Client: The target is guanine deaminase from Saezia sanguinis: MPLSSTDKRLLARAVELSATALALGNRPFGSVLGNAQGNILAEGQNDECTSADPTGHAEMNVIRRIAGLKPAQLKNATIYASGEPCAMCAAAIFWSGIRRVVFAASGQYFADLEGPSATLLPLPCAELMRHGSHTVEVIGPVADTGAETILQQAFPNQK

My starting design is a 74-residue minibinder: GDEEEQLRQLERRIERVKRRLRRTIEELREAEEGGSSDEEYEKLRSPVRELSRILAKLYIEQAQLRRRIRRQRQ

Co-folded model of the target and the binder:
Amino acid sequence: MPLSSTDKRLLARAVELSATALALGNRPFGSVLGNAQGNILAEGQNDECTSADPTGHAEMNVIRRIAGLKPAQLKNATIYASGEPCAMCAAAIFWSGIRRVVFAASGQYFADLEGPSATLLPLPCAELMRHGSHTVEVIGPVADTGAETILQQAFPNQK
Amino acid sequence: GDEEEQLRQLERRIERVKRRLRRTIEELREAEEGGSSDEEYEKLRSPVRELSRILAKLYIEQAQLRRRIRRQRQ
Repeated sequence: MPLSSTDKRLLARAVELSATALALGNRPFGSVLGNAQGNILAEGQNDECTSADPTGHAEMNVIRRIAGLKPAQLKNATIYASGEPCAMCAAAIFWSGIRRVVFAASGQYFADLEGPSATLLPLPCAELMRHGSHTVEVIGPVADTGAETILQQAFPNQK
Repeated sequence: GDEEEQLRQLERRIERVKRRLRRTIEELREAEEGGSSDEEYEKLRSPVRELSRILAKLYIEQAQLRRRIRRQRQ
């Protein structure tokens, strides 16, 4: 999938934030909102454990930080996520007015790592967006970002 | 072997970076709550971003090294 150099750079930043989340004891997910010029408008990382907030997903934390951005800025922005937005985050992205999503690791990859006891909402992000009243472009999974490797660090020596 | 020693050294470096990152994030939070100047706040944000980038690279290196060690044992 051809991504711009800006897309690759900002997706890499989301992956960096996933490493920070892991180091702090949270699930390893990061997210970045960027404009077409490559400026970062907001960043977020998973903080479920450190905030004691079960909705403390990386994308939710980005969206909570978009106050003051105008609708046109959001419509022309891209949200980058180290992992595929779950159904909650996909809906929040839709409501925010953001029209483009780029994600690295699939939700299925993470579900496979967590195993049979995982709590899942297995609706793919793109499928949820197809039900919306406006188009949201969803691009992913994107290979060779390091996102899957960082996810695997949460489950060391799993065979 | 040499790779197992490399892994131990890498893990120690990861722990040092994690401790510094946690401390710097706490300083940033305190600066936000205390109403620090914009200049003081920015002095803390730059190291947090750099440590985040370093840590991501170290985790990737660790995973690669662990995979090599496992392949040698299989």

How does it sit?

Consultant: All structures and binding effects here are computed predictions, not measurements. On the binder's first helix, K18, L21 and I25 lie against target A23, T20 and L24, while R22 hydrogen-bonds to the backbone of target A23. On its second helix, S52 hydrogen-bonds to target E16 and T20, R53 and A56 meet target E16, and R49 sits near the like-charged target R13. Further along, Y59 covers target A19, L22 and Q153, I60 rests on target G146 and T149, and R66 hydrogen-bonds to target Q153.

Client: The first step changes binder P to M at position 47, S to Q at 52 and I to K at 60. P47 has no steady contact, S52 bonds to target E16 and T20, and I60 meets target G146 and T149. Is the variant predicted to be a poorer binder?

Consultant: Yes, far poorer, with no reliable pose in the model. Glutamine may crowd the target helix, and lysine puts a charge at a nonpolar contact, but I can't separate the changes.

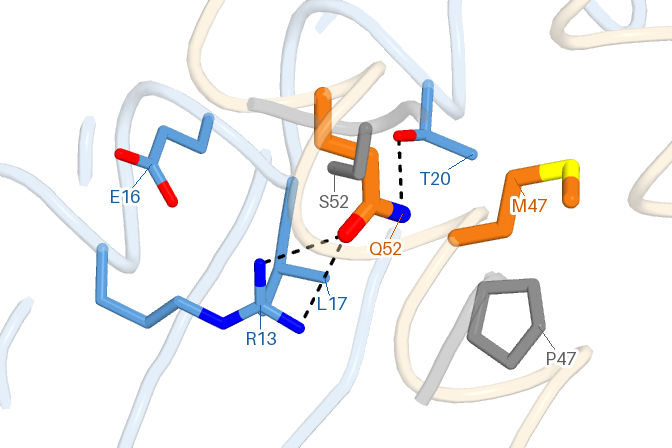
S to Q at 52 and P to M at 47, with target R13, E16, L17 and T20; old side chains are gray, new ones orange and target residues blue. Each close-up shows one of several predicted models, with close polar atoms joined by dashes; the description keeps to bonds found in a majority of the models.

Client: Binder A63 only grazes target T149 and Q153. How does predicted binding shift with A to G at position 63?

Consultant: Sharply upward in the prediction, making this the current lead. G63 grazes the same residues, but binder I60 now reaches target I150. Losing the methyl group may let the helix settle more snugly.

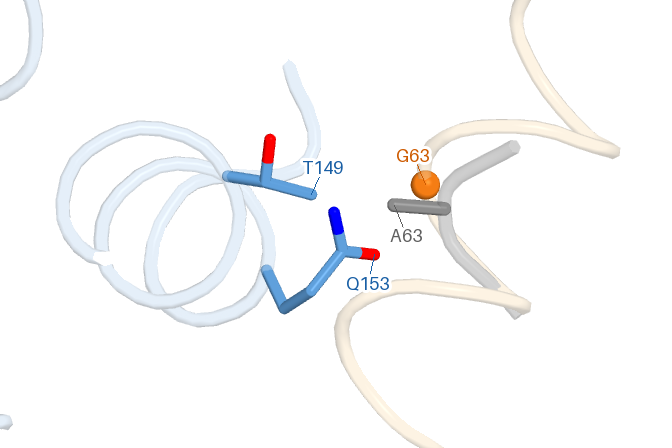
A to G at 63, beside target T149 and Q153.

Client: Take S to Y at position 52, where the binder's serine hydrogen-bonds to target T20. Is the predicted effect positive, negative or null?

Consultant: Strongly negative, and the model finds no convincing placement. The ring probably cannot fit where the helices run so close.

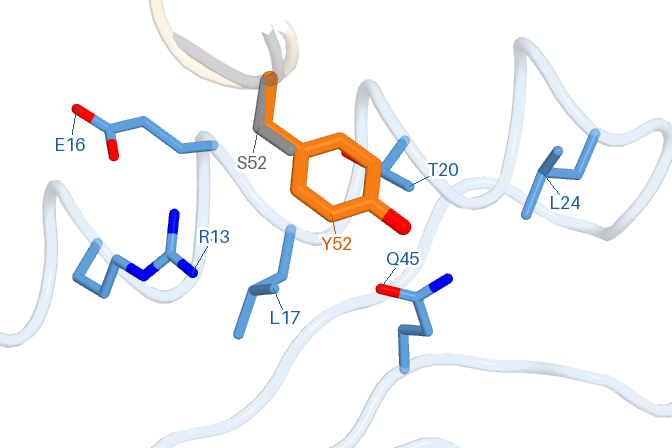
S to Y at 52, laid onto the earlier pose, near target E16, L17 and T20.

Client: Binder R66 hydrogen-bonds to target Q153. Does R to Y at position 66 give a poorer predicted binder than the current lead?

Consultant: Yes, poorer. Tyrosine only brushes target Q153, and binder R67 loses a hydrogen bond to target Q152, though binder L55 gains contact with target A19. The lost bonds may contribute.

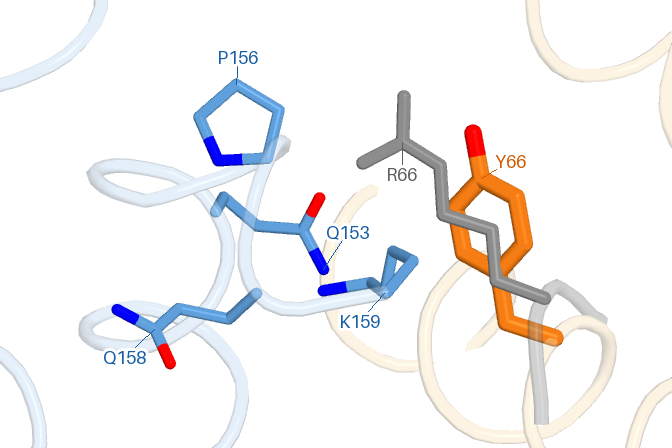
R to Y at 66, near target Q153 and K159.

Client: Now R to H at position 53 and Q to S at 62. Binder R53 forms a salt bridge with target E16, and Q62 skims target Q153. Does modelled binding shift?

Consultant: Not appreciably, so the current lead stays. H53 hydrogen-bonds to target E16, perhaps standing in for the salt bridge, and S62 still skims target Q153. Extra hydrogen bonds from binder Y59 and R67 bring no net predicted gain.

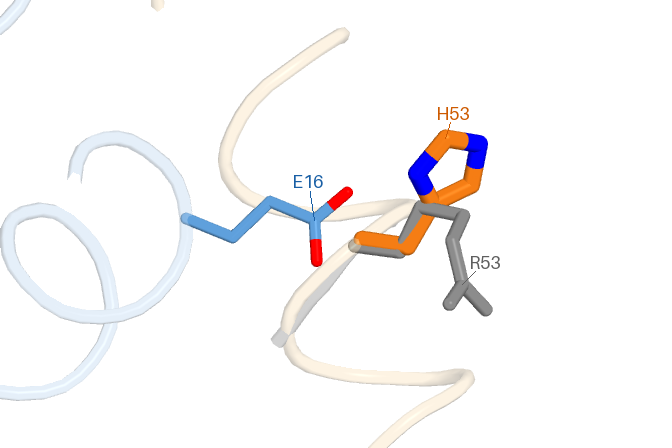
R to H at 53, beside target E16.

Client: What is the expected effect of R to M at position 49 with I to V at 60? Binder R49 lies against target R13, and I60 against target G146 and I150.

Consultant: Very negative, with no dependable pose predicted. Removing the charge beside target R13 sounds helpful, but the shorter valine may leave a gap. Either change could be responsible.

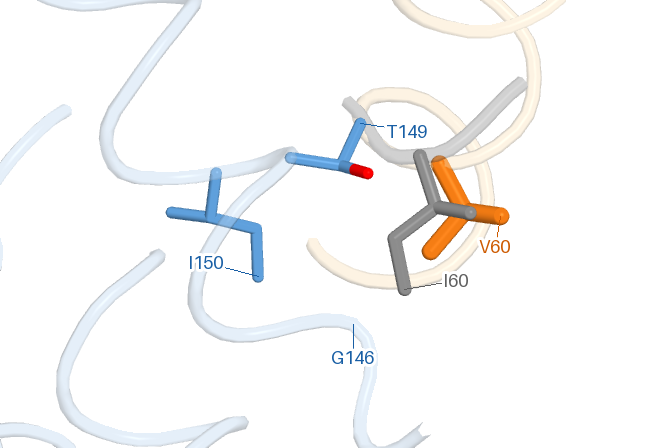
I to V at 60, laid onto the earlier pose, with target G146, T149 and I150.

Client: Consider R to M at both positions 53 and 70. Binder R53 pairs with target E16, while R70 has no lasting contact. Is this predicted to bind more poorly?

Consultant: Yes, it is. M53 still leans on target E16, and M70 just reaches target K159. Methionine offers neither arginine's salt bridge nor histidine's hydrogen bond, a plausible cause, though position 70 changes too.

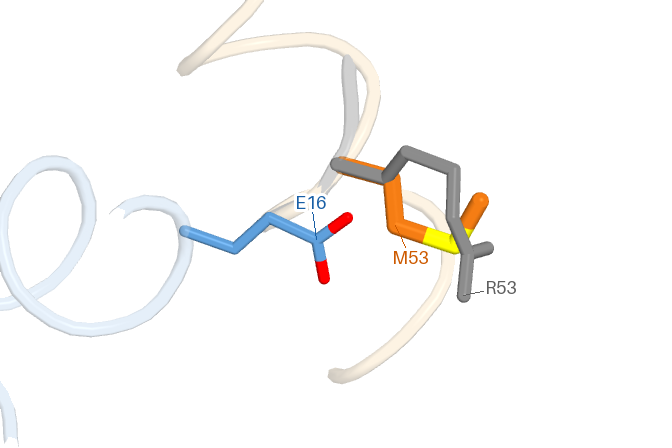
R to M at 53, beside target E16.

Client: Binder R22 bonds to the backbone of target A23, and R53 bridges to target E16. How does computed binding move with R to F at position 22 and R to N at 53?

Consultant: Steeply downward, and the computed placement becomes uncertain. Phenylalanine's ring cannot make that hydrogen bond, and asparagine is short and uncharged, so both may contribute.

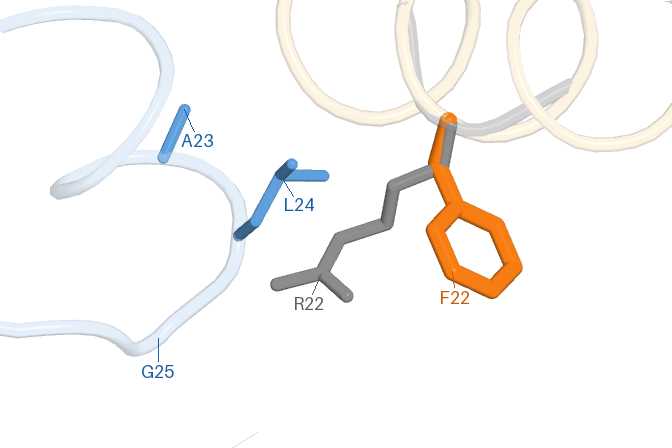
R to F at 22, laid onto the earlier pose, near target A23, L24 and G25.

Client: This step has L to A at position 55, I to G at 60 and R to A at 66. The old binder residues contact, respectively, target A23, target G146 and I150, and target Q153. What is the predicted effect?

Consultant: Heavily negative, with no trustworthy pose. Stripping nonpolar bulk and a hydrogen bond together probably leaves too little to hold the helix.

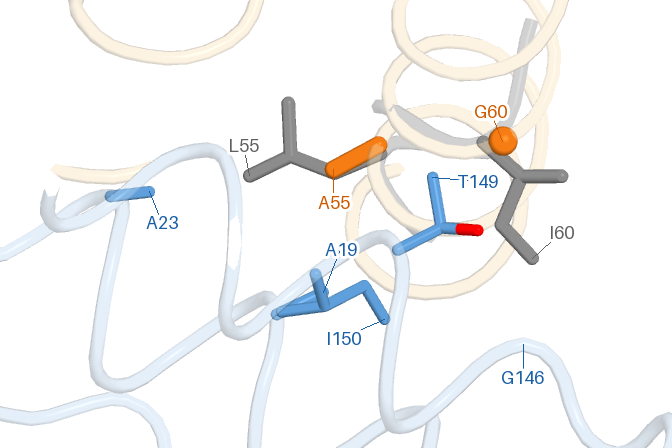
I to G at 60 and L to A at 55, with target A19, A23, G146 and I150.

Client: Suppose we make I to E at position 25 and R to E at both 66 and 70. Binder I25 touches target L24, R66 bonds to target Q153, and R70 is free. Is that a poorer binder in the model?

Consultant: Yes, modelled as poorer, despite a new salt bridge from binder R45 to target E43. E25 still meets target L24, E66 hardly reaches target Q153, and E70 stays free. A carboxylate may suit that leucine badly, but this isn't isolated.

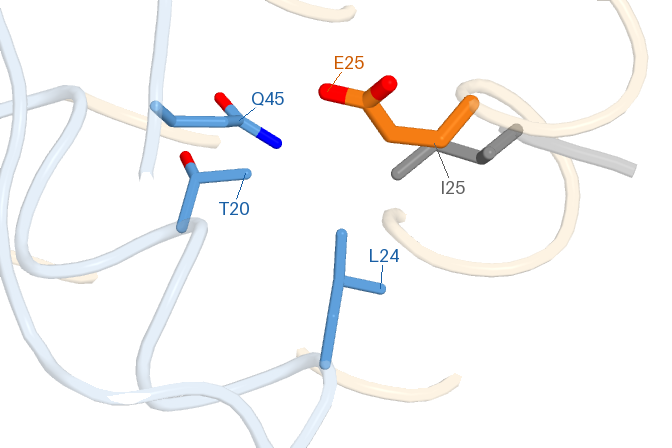
I to E at 25, near target T20, L24 and Q45.

Client: What about K to A at position 18 with I to Y at 25? Binder K18 rests on target A23, and I25 on target L24. Does predicted binding shift?

Consultant: It shifts upward, and both changes enter the current lead. A18 nearly lets go of target A23, while Y25 keeps target L24 and hydrogen-bonds to target Q45. Binder R45 and R49 also form salt bridges to target E43. The ring may suit the leucine, but the pair shares the credit.

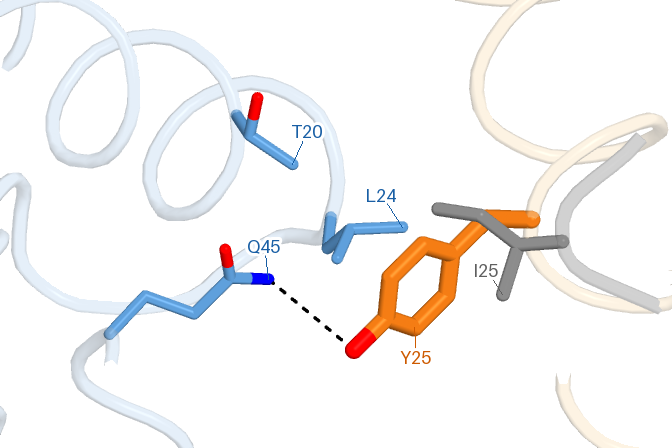
I to Y at 25, near target T20, L24 and Q45.

Client: Next come R to K at position 20, S to G at 52 and R to E at 66. Binder R20 has no steady partner, S52 bonds to target E16 and T20, and R66 to target Q153. Which way does computed affinity go?

Consultant: The computed effect is positive, and all three join the current lead. K20 stays free, G52 lightly touches target E16, A19 and T20, and E66 grazes target Q153. Binder R70 now meets target K159, while Y25 loses its bond to target Q45. Lost hydrogen bonds don't explain a gain; perhaps glycine allows a closer fit.

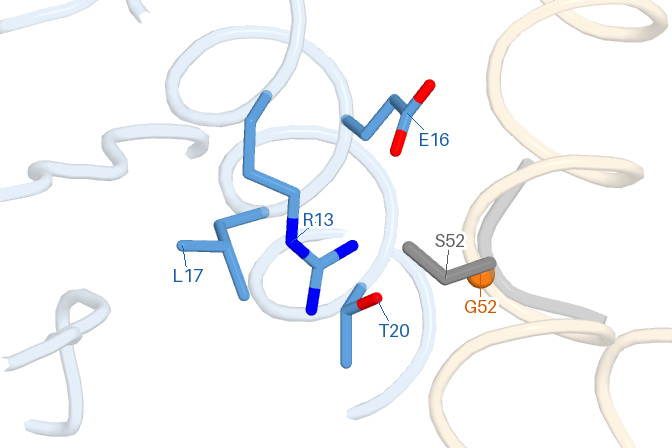
S to G at 52, near target R13, E16, L17 and T20.

Client: With binder G52 just brushing target E16, A19 and T20, is G to R at position 52 predicted to weaken binding?

Consultant: Yes, severely, and no credible pose emerges. As with tyrosine, the likely problem is lack of room.

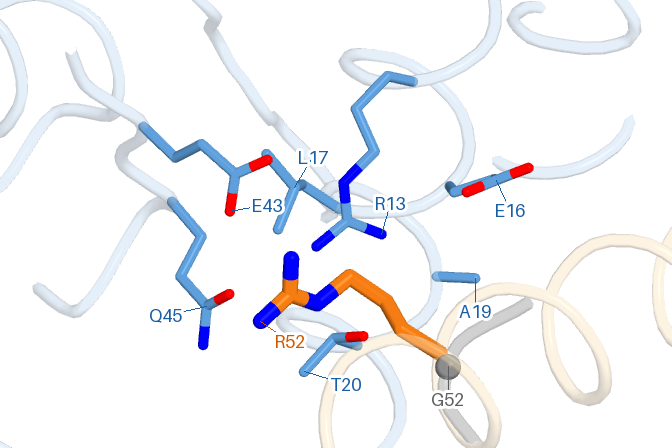
G to R at 52, laid onto the earlier pose, near target R13, E16, T20 and E43.

Client: Binder E39 makes no steady target contact. Does E to G at position 39 shift expected binding?

Consultant: Expected binding stays about level, and the current lead stands. Glycine makes no contact either, so the position probably lies outside the interface.

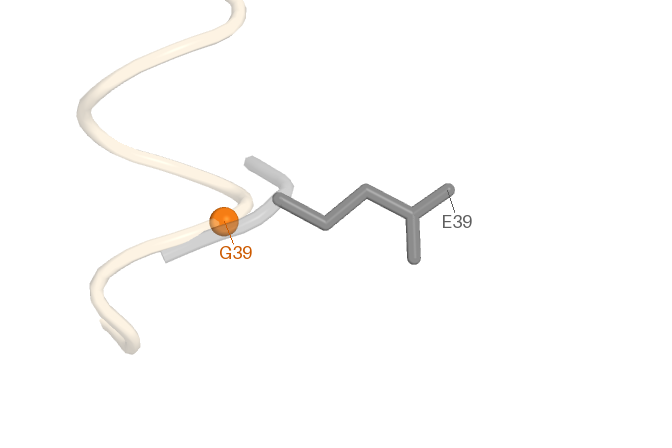
E to G at 39, with no target residue close enough to draw.

Client: Binder R70 lies against target K159. Is the modelled effect of R to E at position 70 positive, negative or null?

Consultant: Essentially null, so it isn't kept. E70 loses the contact and forms no steady salt bridge, suggesting that this loop lysine offers little grip.

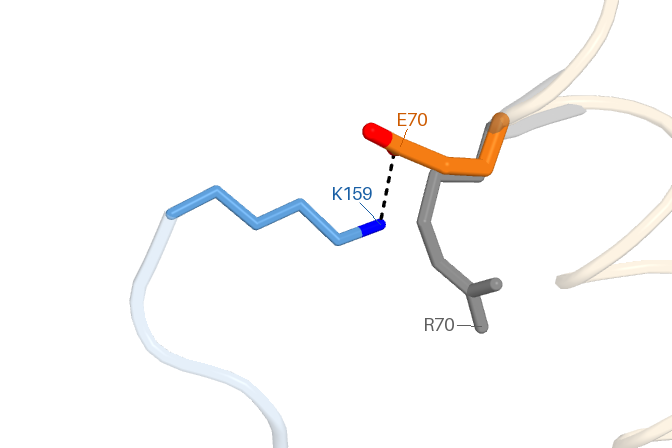
R to E at 70, near target K159.

Client: Take E to K at position 11, V to T at 17 and I to L at 60. Of these binder residues only I60 holds the target, at G146 and I150. Is the variant predicted to be poorer?

Consultant: Yes, much poorer. K11 and T17 stay off the target, L60 meets target G146 and T149 instead of I150, and binder R70 leaves target K159. Leucine's different branching may fit badly, though the other changes could disturb the binder itself.

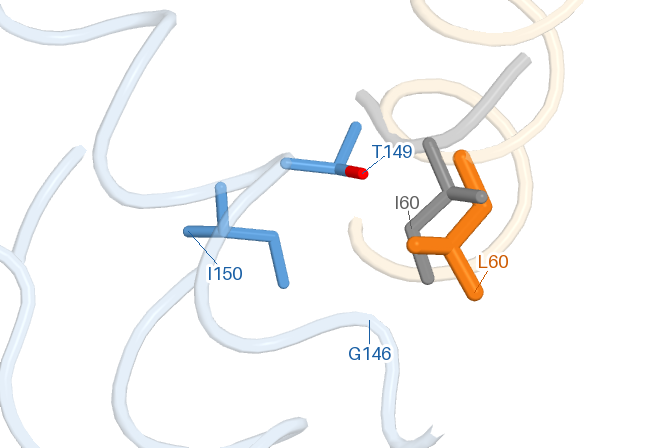
I to L at 60, with target G146, T149 and I150.

Client: Binder R29 has no lasting target contact. Does predicted binding move with R to K at position 29?

Consultant: Not noticeably, so the current lead remains. Lysine keeps the charge and likewise finds no partner.

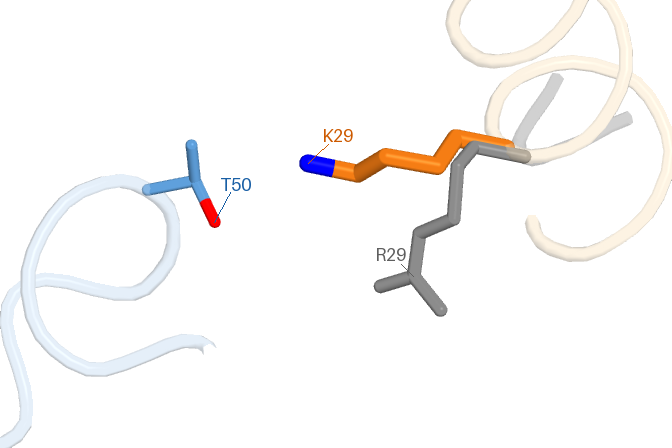
R to K at 29, near target T50.

Client: Which design comes out best overall?

Consultant: The one carrying A18, K20, Y25, G52, G63 and E66: GDEEEQLRQLERRIERVARKLRRTYEELREAEEGGSSDEEYEKLRSPVRELGRILAKLYIEQGQLERRIRRQRQ

It is predicted to bind far better than the start, with a confidently modelled interface.

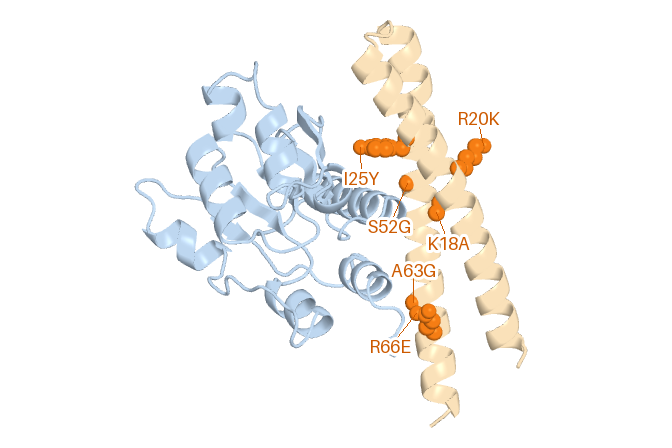
The final complex, with the target pale blue, the binder pale orange and side chains that differ from the start as orange spheres.

Client: So what does this target want from a binder?

Consultant: The predictions favor nonpolar cover for its helices: binder L21 and Y25 on target L24, L55 on target A23, Y59 over target A19, L22 and Q153, and I60 on target G146 and I150. Every replacement of I60 fares much worse in the predictions, though always alongside other changes.

They also favor very small side chains at binder positions 52 and 63, where glycine at 63 gives the clearest single predicted gain. For polar contacts, they point to keeping binder R22 on the backbone of target A23, and arginine or histidine at 53 for target E16. Binder positions 29, 39 and 70 look tolerant, and the hydrogen bond from 66 appears dispensable. Avoid bulk at 52 above all, and be wary of tyrosine at 66, an acid at 25 or a nonpolar residue at 53.